# Interface edits in a nanobody against Arabidopsis At3g17800

The starting design was a 119-residue nanobody modelled against helices and a neighbouring strand region of its target, the chloroplastic UV-B-induced protein At3g17800 of Arabidopsis thaliana. All structures and binding changes were computed, not measured. Numbering is sequential along each chain, not by an antibody scheme.

Target sequence: ASSASNDASSGSSPKPIAPLQLQSPAGQFLSQILVSHPHLVPAAVEQQLEQLQTDRDSQGQNKDSASVPGTDIVLYRRIAELKENERRRTLEEILYALVVQKFMEANVSLVPSVSPSSDPSGRVDTWPTKVEKLERLHSPEMYEMIHNHLALILGSRMGDLNSVAQISKLRVGQVYAASVMYGYFLKRVDQRFQLEKTMKILPGGSDESKTSVEQAEGTATYQAAVSSHPEVGAFAGGVSAKGFGSEIKPSRLRSYVMSFDAETLQRYATIRSREAVGIIEKHTEALFGKPEIVITPEGTVDSSKDEQIKISFGGMKRLVLEAVTFGSFLWDVESHVDARYHFVLN

Starting nanobody: EVQLVESGGGLVKPGGSLRLSCAASEFTFSDYAATWFRQAPGKEREFVSGDTSGGSTSYADSVKGRFTISRDNAKNSLYLQMNSLRAEDTAVYYCATYRQNYLQDNEHWGQGTLVTVSS

Predicted complex (target, then binder):
Amino acid sequence: ASSASNDASSGSSPKPIAPLQLQSPAGQFLSQILVSHPHLVPAAVEQQLEQLQTDRDSQGQNKDSASVPGTDIVLYRRIAELKENERRRTLEEILYALVVQKFMEANVSLVPSVSPSSDPSGRVDTWPTKVEKLERLHSPEMYEMIHNHLALILGSRMGDLNSVAQISKLRVGQVYAASVMYGYFLKRVDQRFQLEKTMKILPGGSDESKTSVEQAEGTATYQAAVSSHPEVGAFAGGVSAKGFGSEIKPSRLRSYVMSFDAETLQRYATIRSREAVGIIEKHTEALFGKPEIVITPEGTVDSSKDEQIKISFGGMKRLVLEAVTFGSFLWDVESHVDARYHFVLN
Amino acid sequence: EVQLVESGGGLVKPGGSLRLSCAASEFTFSDYAATWFRQAPGKEREFVSGDTSGGSTSYADSVKGRFTISRDNAKNSLYLQMNSLRAEDTAVYYCATYRQNYLQDNEHWGQGTLVTVSS
């Protein structure tokens, strides 16, 4: 339990340190350590991973008994599915705890929820708008890509962060999730780039800052996410790279990514583990709430009950930077856990 | 991958009953809106019944009072109880699921199960 929740304040609960509440025994244990002794989280995670490995090895032994003739194969399959789901949830929550710990090390508080506040303005963004800590967490080359990502989302209003928009909560959440995925992708690419840069094996021209306007239009994954959410266009002002050229900076990572063949690009654009995908989904749903849907008498799905929210462009910038940073940490954390447990990866 | 498998279709006489099942794999069924559609030969696919998992159900006018949708989240399954069947109910029945989430919309369809109502 958090030290603030243990202060016996009957009418006041401390704000949670992260939107997602962990449900597994391991997750609840790690949540307590995150609050009380966050420096011990890596060691506690190692113990949980060792337990998972032991449990998996024991299940390998039990597989032989399940193949005995005359045994109810359907029952054994259901038991195995339940155990696999429990293991997946445990791994998801270990990944989440490690990401939250990385935010704590960086002294960056996660936004706990996006909901209307009692603030007289009615805005949802009561969080701080200063973002220098988030910006400094990324390599210069990665930040070039993040800057261009922000420019595409916010458009001309990158210079007018006090402006407020009323926009679909669903659409803001979709931009957030896309930004998490983008941060994951960027970190994966940046690590490869930094290694090759250090070893002096970069493809020709990749370390140059010069880019053409055509090259500034971004990756298909990023463009698809922005294009499929027209309400975000109110933030971007109808941005194209050509019409927004003064705010689009040269991007060394973009040039590097353009050197990938299609197969490599597809692999890097894919989230490696189901557990990482699950955390992106659960974290974003905890932050924004589940979208409500209604089935019409014609059988179509109707999202018209989607809540509208009031948010400043500065608040939106802060959310997007947090999302990209979350994705970046998720890649690092996933790689660390895979080295210890060996997920079933894509 | 997500898979939806329908079963329970067959030949039945007018006025009879059938119960269709749809089993899901590789996802938590309770997070999805789940629907039954049908398609008669030469006709467009039409909505039969839907369930939002939050307790909201809906039915096409042509089946109200005769068909009942239900789900069992523990078994990860969706059901359609069809009573008082008529010749015009003859069609391939499809199970479909939909979840709007922040990562992407997820829409999944089964391969269908044939229901034939004839004397």
């Amino acid at each position: 339990a958090s030290s603030a929740s243990n202060d016996a304040s009957s009418g006041s609960s401390p704000k949670p340190i992260a939107p997602l509440q962990l449900q597994s025994p391991a997750g609840q244990f790690l949540s307590q350590i995150l609050v009380s002794h966050p420096h011990l989280v890596p060691a506690a995670v190692e113990q949980q991973l060792e337990q998972l490995q032991t449990d998996r090895d024991s299940q390998g032994q039990n597989k032989d008994s399940a193949s005995v003739p005359g045994t109810d194969i359907v029952l054994y399959r259901r038991i195995a599915e339940l155990k696999e789901n429990e293991r997946r949830r445990t791994l998801e929550e270990i990944l989440y705890a490690l990401v939250v710990q990385k935010f704590m090390e960086a002294n960056v508080s996660l936004v706990p929820s996006v909901s209307p506040s009692s603030d007289p303005s009615g805005r949802v963004d009561t969080w701080p708008t200063k973002v220098e800590k988030l910006e400094r967490l990324h390599s210069p080359e990665m930040y070039e890509m993040i800057h261009n990502h922000l420019a595409l989302i916010l458009g001309s209003r990158m210079g007018d962060l006090n402006s407020v928009a009323q926009i679909s909560k669903l659409r803001v959440g979709q931009v957030y999730a896309a930004s998490v995925m983008y941060g994951y992708f960027l970190k994966r690419v940046d690590q490869r780039f930094q290694l090759e840069k250090t070893m002096k094996i970069l493809p020709g021209g990749s370390d140059e800052s010069k880019t053409s306007v055509e090259q500034a239009e971004g990756t298909a994954t990023y463009q698809a996410a922005v294009s499929s959410h027209p309400e975000v266009g109110a933030f971007a002002g109808g941005v194209s790279a050509k019409g927004f050229g003064s705010e689009i900076k040269p991007s060394r990572l973009r040039s590097y990514v353009m050197s990938f063949d299609a197969e490599t690009l597809q692999r890097y654009a894919t989230i490696r583990s189901r557990e990482a995908v699950g955390i992106i989904e659960k974290h974003t749903e905890a932050l924004f709430g589940k979208p409500e849907i209604v089935i019409t008498p014609e059988g179509t799905v109707d999202s018209s009950k989607d809540e509208q929210i009031k948010i400043s462009f500065g608040g939106m910038k802060r959310l997007v930077l947090e999302a990209v940073t979350f994705g970046s940490f998720l890649w690092d954390v996933e790689s660390h856990v895979d080295a210890r447990y060996h997920f079933v990866l894509n | 991958e997500v898979q939806l498998v329908e079963s329970g279709g067959g030949l039945v006489k007018p006025g009879g009953s059938l119960r269709l099942s749809c089993a899901a794999s590789e996802f938590t069924f309770s997070d999805y809106a789940a629907t039954w559609f049908r398609q008669a030969p030469g006709k467009e696919r039409e909505f039969v019944s839907g369930d939002t998992s939050g307790g909201s159900t809906s039915y096409a006018d042509s089946v109200k009072g005769r068909f009942t949708i239900s789900r069992d989240n523990a078994k990860n399954s969706l059901y359609l109880q069809m009573n008082s069947l008529r010749a015009e109910d003859t069609a391939v029945y499809y199970c479909a699921t939909y979840r709007q989430n922040y990562l992407q919309d997820n829409e999944h369809w089964g391969q269908g199960t044939l229901v034939t109502v004839s004397s």

In the binder's CDR3, Y102 and L103 lay against the helices, while Y98 touched target I293 and V301. Binder A33, T35, F47 and T52 surrounded target I295. Binder D31 and R99 formed salt bridges with target K290 and E281, respectively. Each binder mutant was compared with the incumbent, the best design so far.

## T35H

Binder T35, in CDR1, rested against target I295. Applied to the starting design, T35H was predicted to be binding-neutral and was not kept. The histidine could not be placed reliably, so contacts offered no explanation.

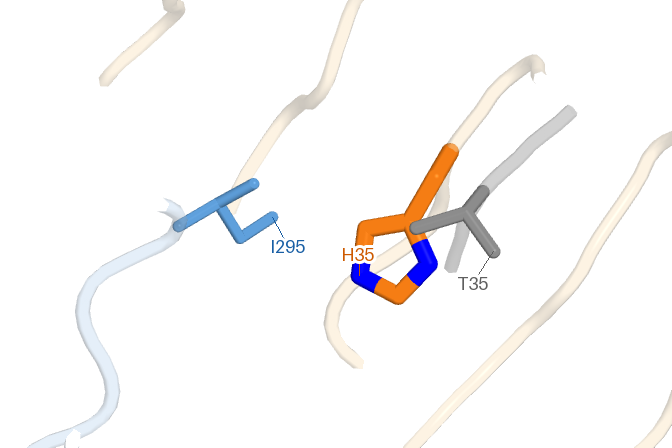
T35H near target I295, with the old side chain gray, the new one orange and target residues blue. In every panel, a dashed line is a polar contact in that particular model; the description keeps to bonds found in a majority of the models.

## T35R and Q100L

Binder T35 touched target I295, and Q100 in CDR3 touched target L170. Together, T35R and Q100L were expected to strengthen binding greatly, and this mutant became the incumbent.

R35 kept the I295 contact and hydrogen-bonded to the backbone of target G299. L100 met target L170, P291 and I293. Arginine's reach and leucine's fit to a nonpolar patch could both have helped, but neither edit was tested alone.

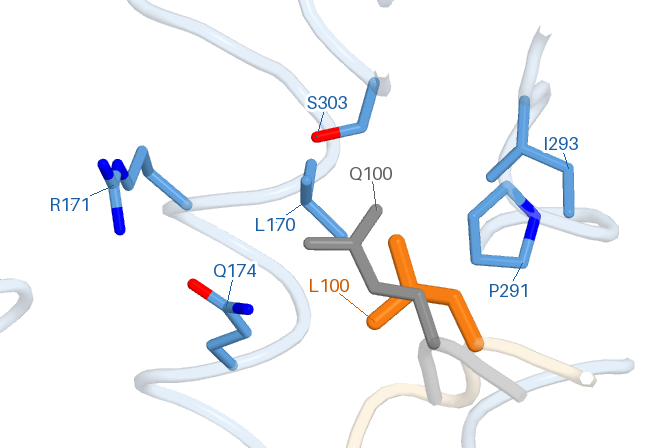
Q100L with target L170, P291, I293 and their neighbours.

## Y102N

Binder Y102 lay among target L170, G173, Q174, T284, E285, F288 and P291 and hydrogen-bonded to the G289 backbone. With Y102N in place, predicted binding fell sharply, so tyrosine stayed. No dependable pose emerged; asparagine was probably too small to replace the ring's broad packing.

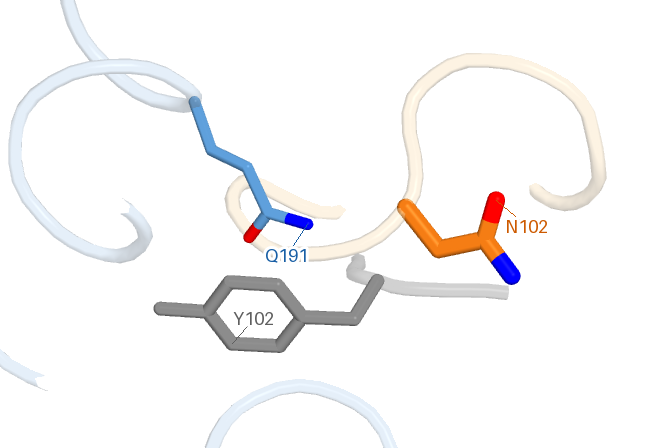
Y102N and target Q191, with the old binder laid onto the new pose.

## R99L and Q104K

In the incumbent's CDR3, R99 formed a salt bridge with target E285, and Q104 grazed target E281. With R99L and Q104K, modelled binding held steady, and neither was kept.

L99 had no consistent target contact, while K104 met target H229 through packing and a backbone hydrogen bond. Such gains may have offset the lost salt bridge.

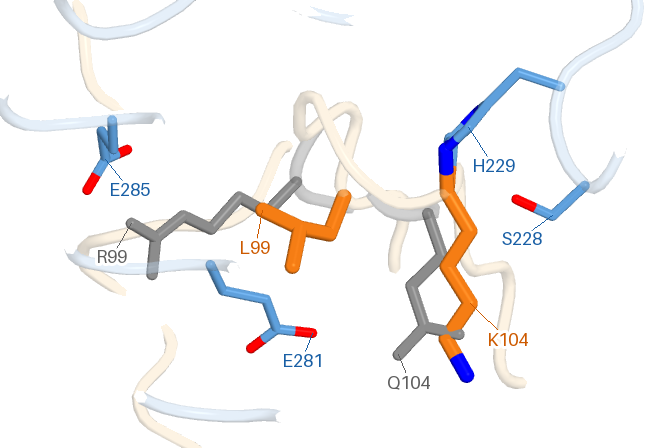
R99L and Q104K with target S228, H229, E281 and E285.

## L103E

Binder L103 sat against target A177, M181, I280 and E281. Applied to the incumbent, L103E strongly disfavored predicted binding and was dropped. The pose was uncertain, but a carboxylate would likely be costly in a largely nonpolar site beside another glutamate.

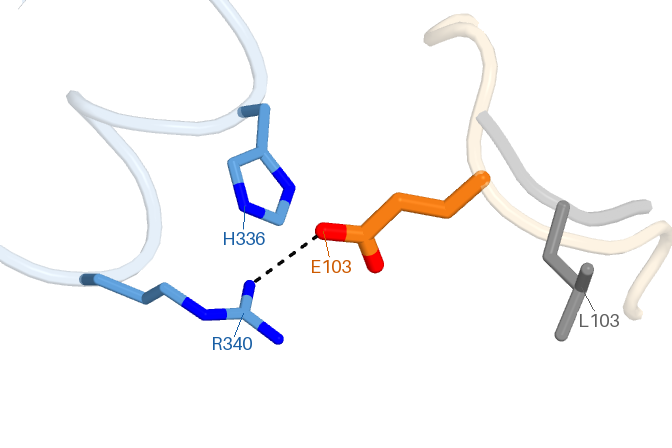
L103E and target H336 and R340, with the old binder laid onto the new pose.

## G50R

Binder G50, in CDR2, made only marginal contact with target I295. G50R was expected to weaken binding greatly, and glycine remained. The mutant had no reliable placement, possibly because arginine crowded the binder residues gathered around the target strand.

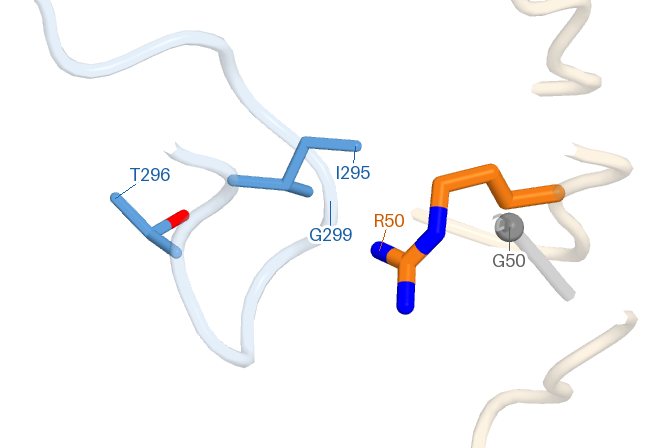
G50R with target I295, T296 and G299.

## E26L and N101Q

Binder E26, in CDR1, lay near the similarly charged target E81, and N101 in CDR3 touched target E281. With E26L and N101Q in place, computed binding rose, and both were carried forward.

L26 made no persistent contact. Q101 still touched target E281, which gained backbone hydrogen bonds with binder Y102, L103 and Q104. Reduced repulsion, a better-seated CDR3, or both could account for the gain.

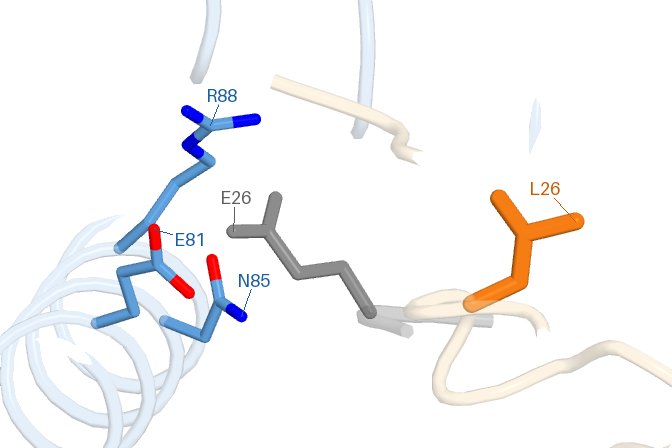
E26L with target E81, N85 and R88.

## Y102L

Binder Y102 still spanned the target helices and bonded to the backbone of target G289. With Y102L, predicted binding weakened, and the incumbent stood.

L102 kept the backbone bond to target E281 but packed only against target Q174 and A177. As with asparagine, the ring's reach and the G289 bond were apparently hard to replace, even with a hydrophobic side chain.

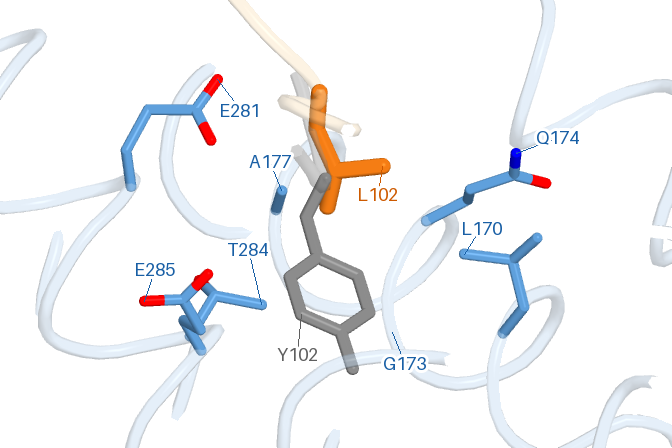
Y102L with target L170, G173, Q174, A177, E281, T284 and E285.

## S58K

Binder S58, in CDR2, touched target I295 and hydrogen-bonded to the T296 backbone. Applied to the incumbent, S58K was binding-neutral in the prediction and was set aside. K58 retained the packing but lost the hydrogen bond, perhaps with compensation from contacts elsewhere.

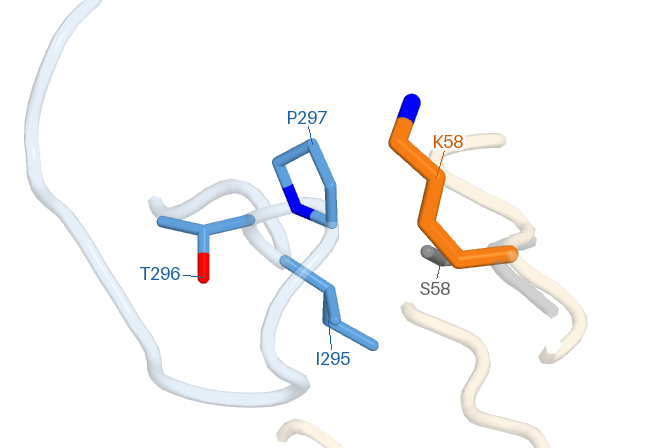
S58K with target I295, T296 and P297.

## S58Q

This edit replaced the same serine beside target I295 and T296. S58Q was expected to strengthen binding, and it entered the incumbent.

Q58 hydrogen-bonded to the target's I295 backbone and lay along I295, T296 and P297. Glutamine seemed to combine wider packing than serine with a backbone bond that lysine had not made.

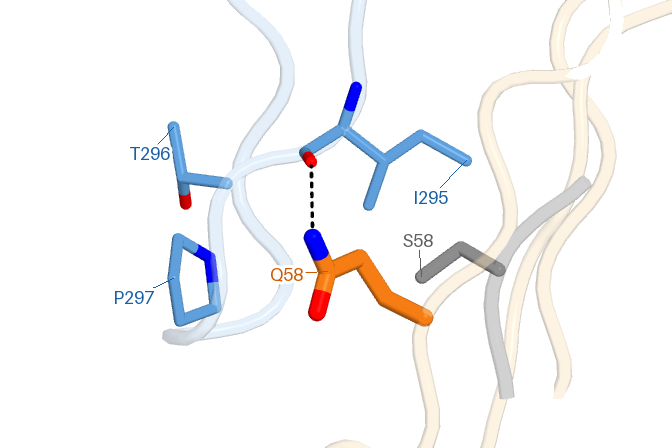
S58Q with target I295, T296 and P297.

## D51I

Binder D51, in CDR2, only brushed target I295. With D51I in place, modelled binding stayed level, and the edit was not adopted. I51 remained just as peripheral, suggesting that trading the charge for a nonpolar group was not in itself enough.

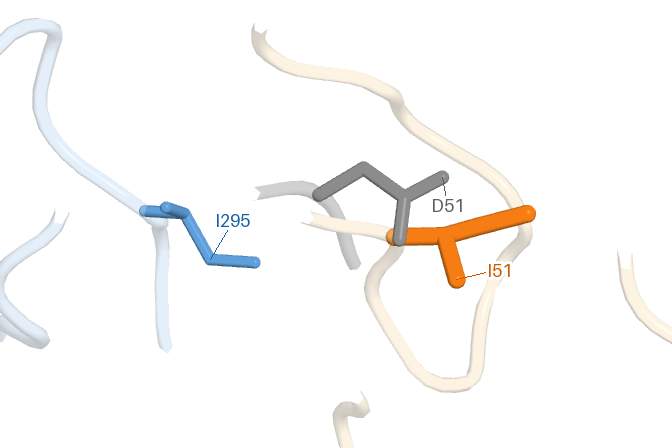
D51I near target I295.

## L103Y

Binder L103 occupied the patch formed by target A177, M181 and I280, with a backbone bond to target E281. With L103Y, predicted binding weakened severely, so leucine was retained.

The pose shifted: binder Y103 took over much of Y102's site, Y102 moved onto target M181, and the salt bridge from binder D31 to target K290 was lost. The leucine site probably could not accommodate the larger ring.

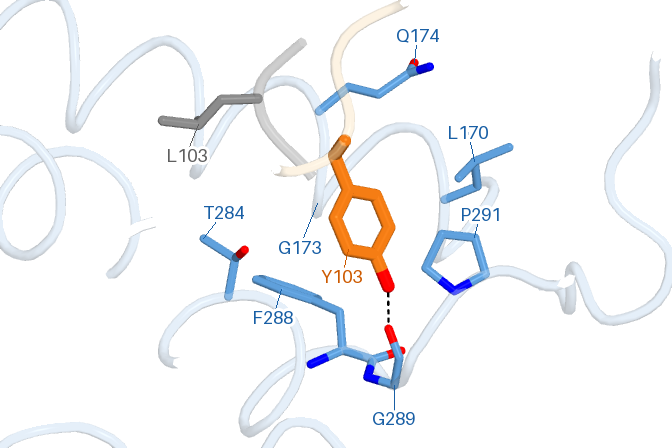
L103Y and target L170, Q174, T284, F288 and P291, with the old binder laid onto the new pose.

## D51F

The incumbent still carried D51, in glancing contact with target I295. D51F disfavored computed binding and was discarded.

F51 hardly engaged the target either, while binder A33 lost its contacts with target I293 and I295. The rigid ring may have disturbed nearby packing.

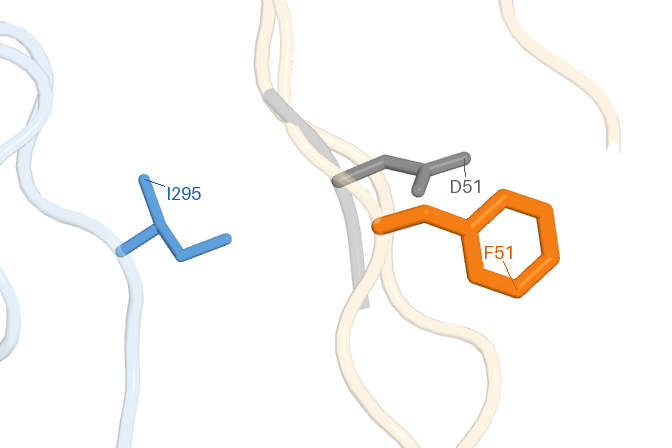
D51F near target I295.

## D51M

Binder D51, at the fringe of target I295, was next replaced with methionine. D51M was expected to strengthen binding slightly and was kept.

M51 likewise only skimmed I295. Binder Y102 regained contact with target F288, but it had also done so with isoleucine and phenylalanine here, so the contacts did not explain methionine's small advantage.

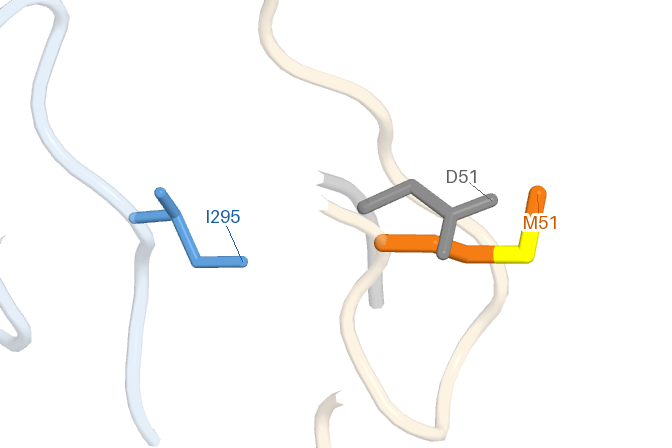
D51M near target I295.

## Q101V

Binder Q101 leaned against target E281. With Q101V in place, predicted binding fell steeply, and glutamine stayed.

V101 still touched E281, but binder Y102 and L103 lost their backbone hydrogen bonds to it. Valine branches close to the main chain and may have distorted the loop.

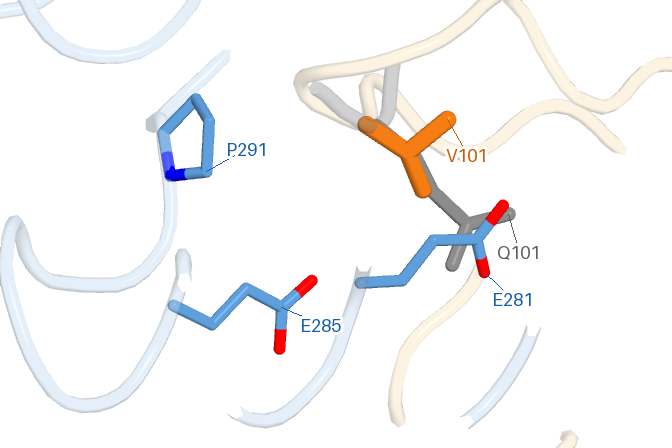
Q101V with target E281, E285 and P291.

## E26L, T35R, D51M, S58Q, Q100L and N101Q combined

The best design carried these six edits. Its predicted binding was far better than that of the start, and its interface was modelled with confidence.

Best design: EVQLVESGGGLVKPGGSLRLSCAASLFTFSDYAARWFRQAPGKEREFVSGMTSGGSTQYADSVKGRFTISRDNAKNSLYLQMNSLRAEDTAVYYCATYRLQYLQDNEHWGQGTLVTVSS

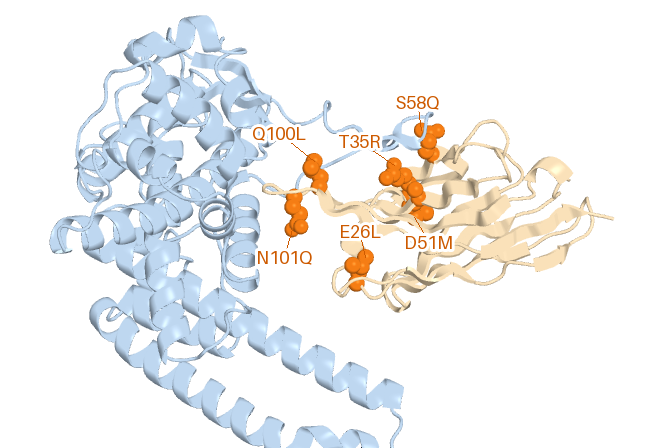
The whole complex, with the target pale blue, the binder pale orange and side chains that differ from the start as orange spheres.

Against the target's helices, the predictions favored a CDR3 with tyrosine at 102 for broad packing and a hydrogen bond, and leucine at 103 for the nonpolar patch. Glutamine at 101 accompanied backbone bonding to target E281. Along the strand region, they favored long polar side chains that reached the target backbone: glutamine at binder position 58, and arginine at 35 in combination with nonpolar leucine at 100. Leucine at binder position 26 was supported only as part of a pair, and methionine at 51 added little.

The predictions argued against a smaller side chain at binder position 102, an acid or a large ring at 103, branching near the backbone at 101, arginine in place of G50, and phenylalanine at 51.